The target is a universal stress family protein from Nitrososphaeria.

Target sequence: MDFKNIMVAFDSSSYSYRAFDAALDVAEAKSKITVTTVLTGIYQPSIGFSMKYNKEELAKYTKVIRKTVSKLESLAKKKNISVTLKILQNPSVSTAIVKHVHSSKYDLLVIGSHGRTGLNKMILGSIANSVIQKVKCPVMVVK

Starting minibinder sequence: EDDDPDGGMDVDPDELKSPEAPARYIKKFINQMRDLLDDAKGASPEDRQGHINRILKLTDGFVDFLKKALKLSDKQAQGIKDYILKQVLN

A model of the two together, with the target as the first chain:
Amino acid sequence: MDFKNIMVAFDSSSYSYRAFDAALDVAEAKSKITVTTVLTGIYQPSIGFSMKYNKEELAKYTKVIRKTVSKLESLAKKKNISVTLKILQNPSVSTAIVKHVHSSKYDLLVIGSHGRTGLNKMILGSIANSVIQKVKCPVMVVK
Amino acid sequence: EDDDPDGGMDVDPDELKSPEAPARYIKKFINQMRDLLDDAKGASPEDRQGHINRILKLTDGFVDFLKKALKLSDKQAQGIKDYILKQVLN
């Protein structure tokens, strides 16, 4: 009942904004919300093979994502809830989320029913469905 | 040890010097591309095609890396590319 360490999967879609709002509604004062964004990577051909951005490119993407998330931090601050940003790098969004949740101690995962392209009329997007089936913590799916 | 919490591949040419390493990294790459494709299961045709295009681009980059690091011929590199795409896309 008392959620203190909440993760929100965030990709800037309307679904992920509603997921954040729902996390705020169930969180109590002094709780933490970790806003988690997955970068699916890009090939970096210079010296070896990497699906991860180099340090400079990662910093550029992190700055953009943090600017977007800063407004979420301001909303949460009004309720005495702290917000932090976590960036994951994996070609698969669902794999990144599942691995991160399993290596962390979240007591609730909040995820939108669909992702950025939410135009599919299916009941659940493939990412949400895969996450629900594989994670061991409570999951809230927000339409 | 092969588990990366973030999951993305990051391979230096020196990591390919043992006889078993190329096969190990090819298998890991295939598994990561299968995970990427699975994220598009049930997605719109446009979204699914976007994931496939990304798999194609990543595969080209990985095979080019292997070709240079292992000094493969064009034919050998194409064979590896065909094998990877068959394993990922069926």

The structures and binding effects that follow, however plausible, are computed rather than measured.

Grafting D10L onto the starting binder, our initial parent sequence, is predicted to loosen its grip on the target. In the binder's N-terminal loop, leucine rests against target S50 just as aspartate does, while binder R54 loses a hydrogen bond to the backbone of target G41. A purely hydrophobic side chain may be a poor neighbour for that serine. We keep the parent sequence.

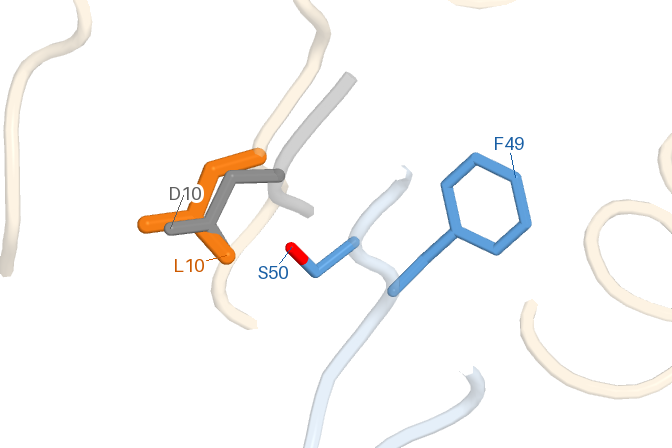
D10L beside target F49 and S50, with the old side chain in gray, the new one in orange and target residues in blue. Dashes in these pictures mark polar contacts in a single prediction; the description keeps to bonds found in a majority of the models.

The V11M variant is predicted to bind more weakly than the parent sequence. Binder V11 makes a backbone-to-backbone hydrogen bond with target F49, and with methionine no reliable bound arrangement emerges. Valine branches at its beta carbon and favors an extended backbone, which may support that pairing, so it stays.

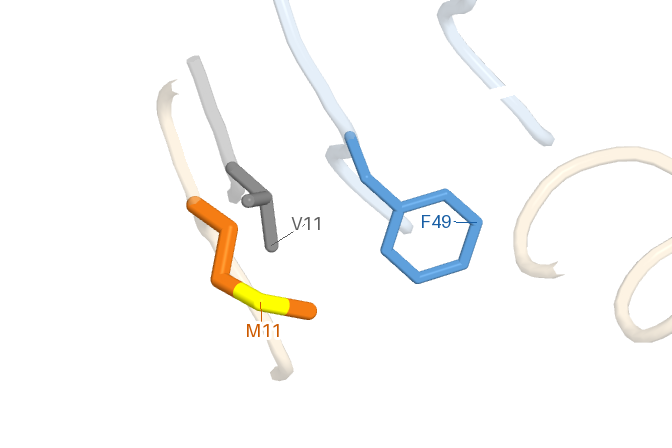
V11M next to target F49.

As a result of D39S, a great deal of predicted affinity is lost. From the binder's second helix, D39 hydrogen-bonds to target S92, S94 and the backbone of V93, leans on I127, and reaches S126 through its own backbone. The serine variant cannot be placed with confidence, and we discard it. A short, neutral hydroxyl probably cannot replace a carboxylate that accepts several hydrogen bonds.

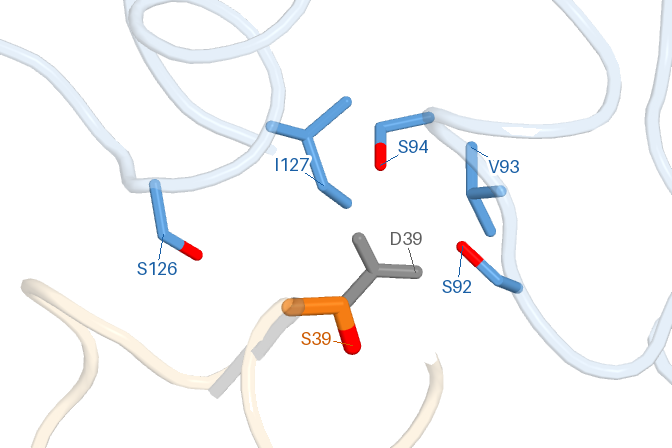
D39S, overlaid on the earlier pose, among target S92, V93, S94, S126 and I127.

We annotate D12T as affinity-enhancing in the prediction. The aspartate in this binder loop has no steady partner, and threonine only grazes target G48, while binder R54 loses its bond to target G41. These contacts do not explain the gain. D12T enters the parent sequence.

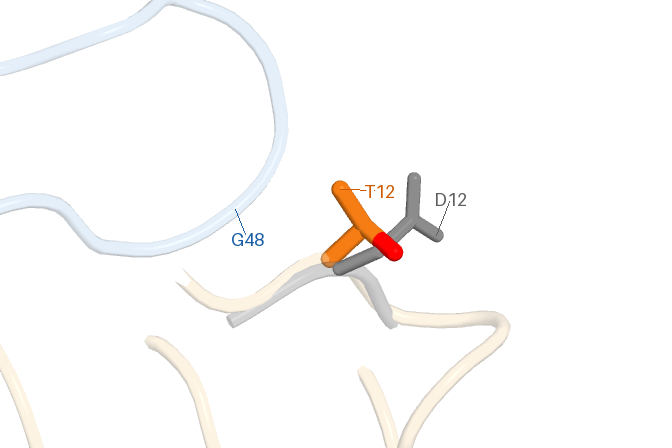
D12T near target G48.

For V11I, the predicted binding outlook is neutral. Isoleucine keeps the backbone hydrogen bond to target F49, though not the packing that valine now makes there, and binder D10 gains a hydrogen bond to target S50. Isoleucine is also beta-branched, which may be why it is tolerated better than methionine. We stay with valine.

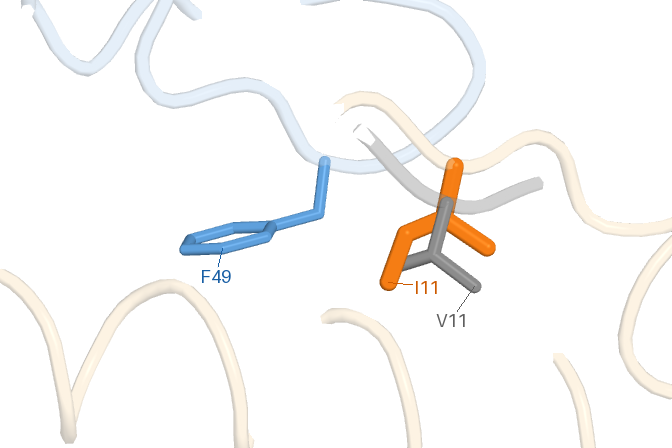
V11I next to target F49.

Putting G8W into the parent sequence greatly loosens its modelled grip. Binder G8 pairs its backbone with that of target Q89, whereas the tryptophan variant finds no dependable pose. Glycine permits close approaches and unusual backbone angles, and the loop may need either here. We keep it.

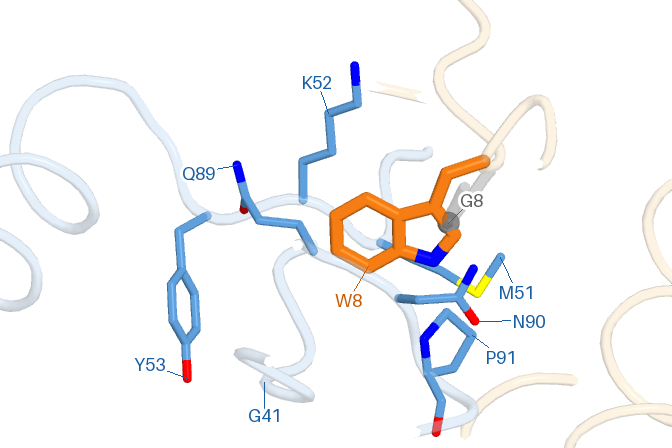
G8W with target residues including M51, K52, Q89, N90 and P91.

The D10T variant is expected to bind more strongly than the parent sequence. Threonine retains the contact with target S50 and adds one with K52, although binder M9 stops packing against target M51. Leucine also removes the charge yet fares worse, so the benefit may lie in threonine's small, polar, beta-branched side chain. We carry D10T forward alongside D12T.

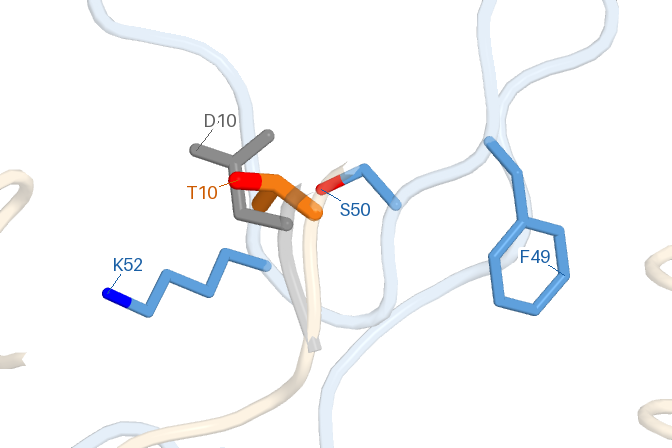
D10T with target F49, S50 and K52.

With L36E, predicted affinity is lost. Leucine in the second helix sits against target P91, but glutamate only brushes P91 and S92, and binder R54 loses a hydrogen bond to that proline's backbone. The nonpolar ring probably prefers a hydrophobic partner, and we drop the substitution.

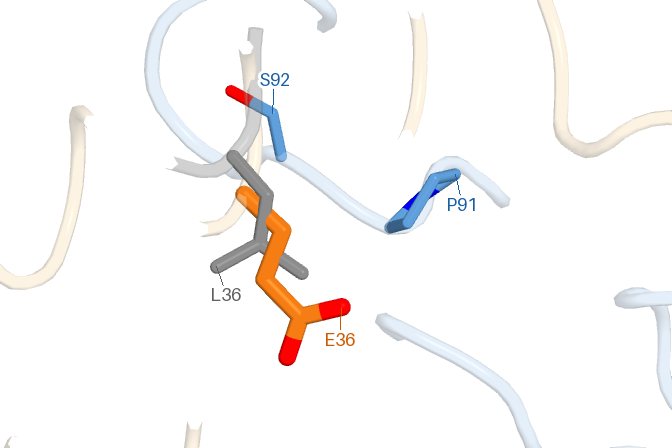
L36E facing target P91 and S92.

The computed verdict on F29L+D39G is strongly affinity-reducing. In the parent sequence, F29 lies against target F49 and M51, and D39 holds its hydrogen-bond network around target S92 and S94. The variant has no trustworthy pose and is set aside. Given D39S, losing the carboxylate could be enough, but we cannot separate that from losing the aromatic ring.

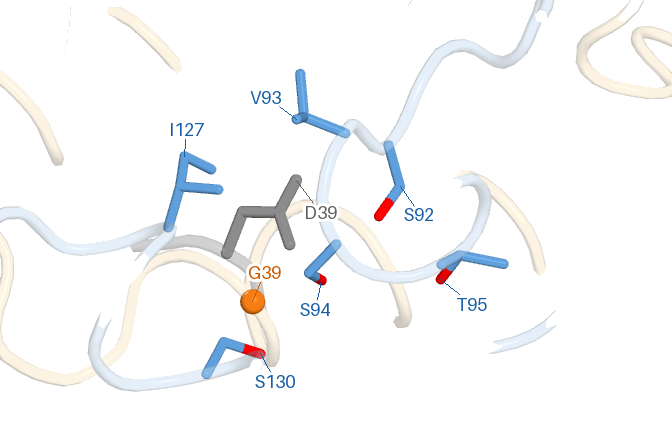
D39G, overlaid on the earlier pose, with target S92 through T95, I127 and S130.

For R54W+D64Y, the predicted binding outlook is strongly negative. In the third helix, R54 hydrogen-bonds to the backbones of target T40 and P91. Tryptophan offers only packing, against target T40, I42 and P91. The binder shifts, its F29 leaving target M51 and its Q32 and M33 leaving target P91. Binder position 64 has no steady contact either way, so suspicion falls on R54W, though it is not tested alone. Neither substitution is kept.

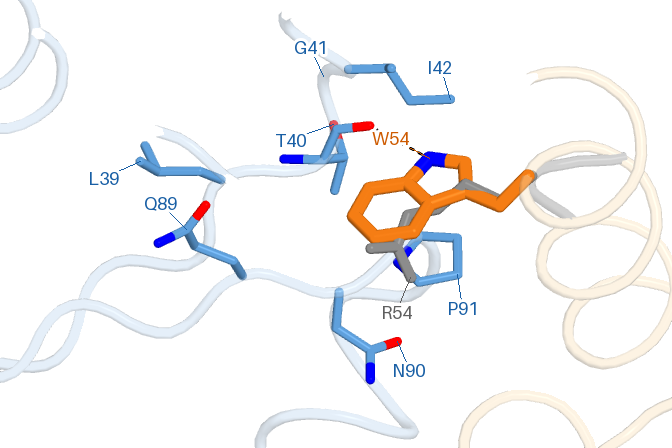
R54W near target T40, I42 and P91, with the old binder overlaid on the new pose.

Grafting G8T onto the parent sequence sharply loosens its predicted grip. Threonine touches target K52 and N90 but gives up the backbone bond to Q89. The loop gains other contacts, including a salt bridge from binder D6 to target K52, while the second helix loses packing against target M51 and P91. As with tryptophan, a side chain here seems hard to accommodate, so glycine remains.

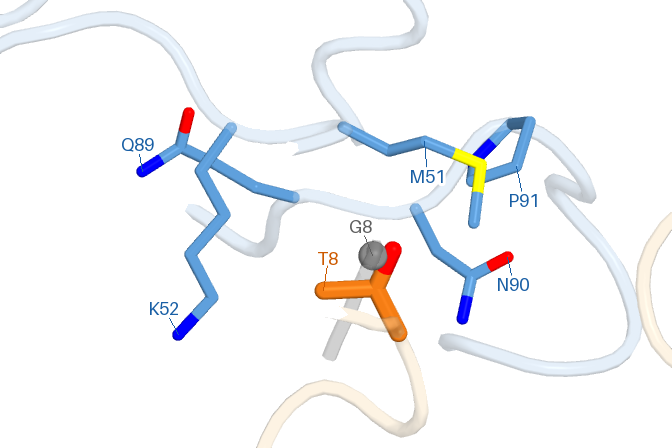
G8T among target M51, K52, Q89, N90 and P91.

The D4Q variant is expected to bind more weakly than the parent sequence. Near the binder's N-terminus, a glancing contact with target K52 gives way to an equally faint one with L88, and binder L58 gains packing against target I42. Lost attraction to the lysine might matter, but the contacts offer no clear explanation. D4 stays.

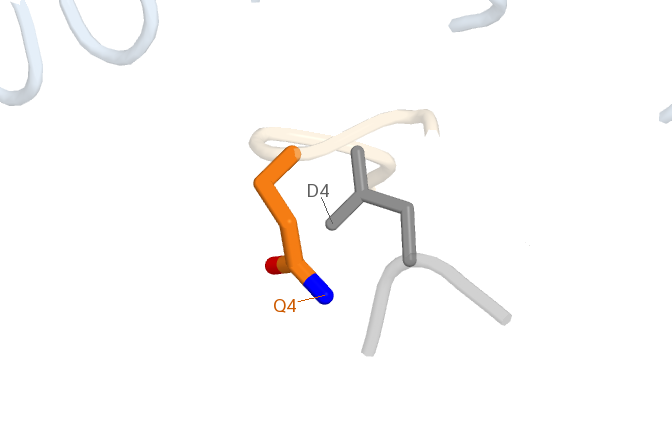
D4Q, with the old binder overlaid on the new pose and no target residue close enough to draw.

As a result of L36V+D47V, predicted affinity is gained. The smaller valine at binder position 36 still meets target P91, consistent with a hydrophobic preference there, and binder L58 picks up target I42. Position 47, in the third helix, has no stable contact before or after. We cannot credit either substitution alone, and both join the parent sequence.

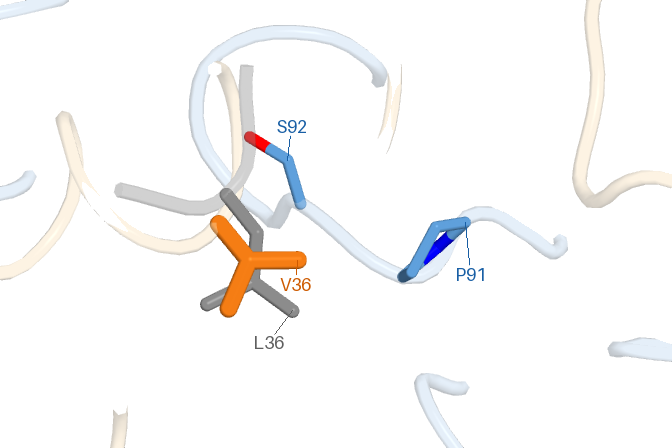
L36V facing target P91 and S92.

We annotate D35K as strongly affinity-reducing in the prediction. In the second helix, D35 rests against and hydrogen-bonds to target T95, while its backbone bonds to target S92. With lysine, the binder's placement becomes uncertain. A long, positive side chain probably cannot stand in for this short hydrogen-bond acceptor, so we retain aspartate.

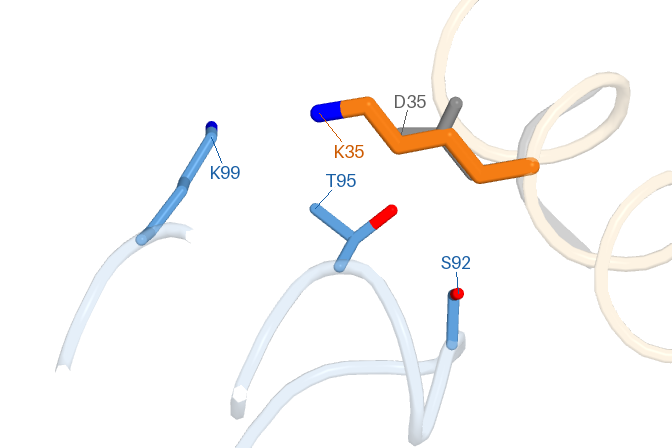
D35K, overlaid on the earlier pose, with target S92, T95 and K99.

For A40L, the predicted binding outlook is negative. At this position in the second helix, alanine and leucine alike only skim target S126. The extra bulk buys no new interaction, though that does not explain the decline. We keep alanine.

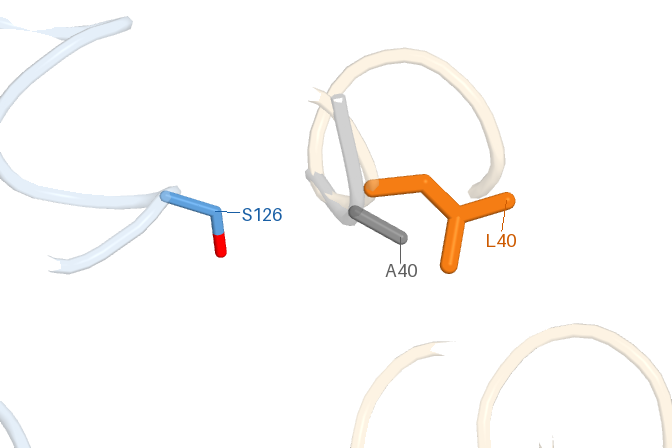
A40L near target S126.

Adding T10Q+D39E to the parent sequence leaves its modelled grip about unchanged. Glutamine keeps the contacts with target S50 and K52 and adds a hydrogen bond to S50. Glutamate preserves the bonds to target S92, V93 and S94, but the backbone bond to S126 disappears. Binder D38 gains a salt bridge to target K134, while binder D35 loses its bond to target S92. Retaining the carboxylate probably distinguishes this from serine or glycine, although the two substitutions could offset each other. Neither is adopted.

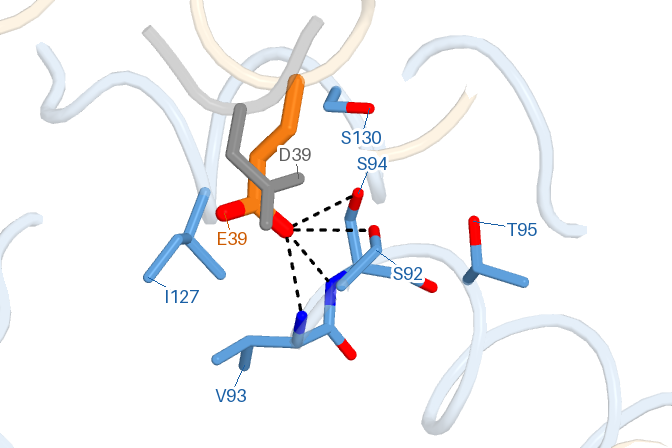
D39E with target S92 through T95, I127 and S130.

The best design overall is therefore D10T+D12T+L36V+D47V, which is predicted to bind far better than the start.

Final sequence: EDDDPDGGMTVTPDELKSPEAPARYIKKFINQMRDVLDDAKGASPEVRQGHINRILKLTDGFVDFLKKALKLSDKQAQGIKDYILKQVLN

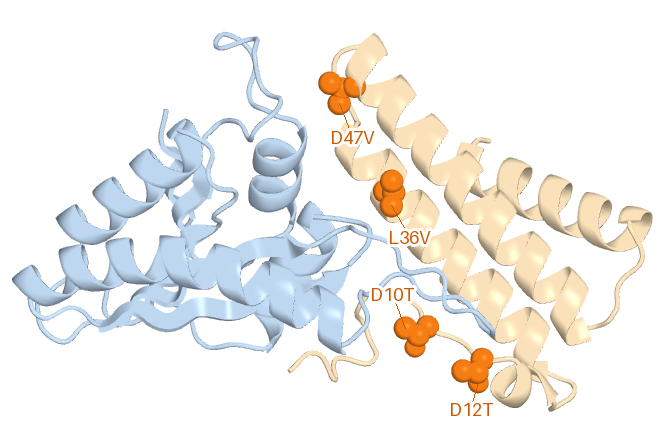
The final complex, with the target in pale blue, the binder in pale orange and the side chains that differ from the start as orange spheres.

So what does this target want? The predictions favor a binder loop whose backbone, at positions 8, 9 and 11, pairs with target Q89, M51 and F49. That loop does best with glycine at 8, a beta-branched residue at 11, threonine at 10 and 12, and aspartate left at 4. From the helices, binder F29, M33, L58, F62 and F65 form a hydrophobic surface over target F49 and M51, while a nonpolar residue at 36 meets target P91.

On the polar side, the predictions favor aspartate at binder position 35 for target T95, a carboxylate at 39 for target S92 through S94, and probably arginine at 54 for the target's backbone. They argue most strongly against replacing glycine at 8, reversing the charge at 35 or removing the carboxylate at 39, and also against leucine at 10 or 40, methionine at 11 and glutamate at 36.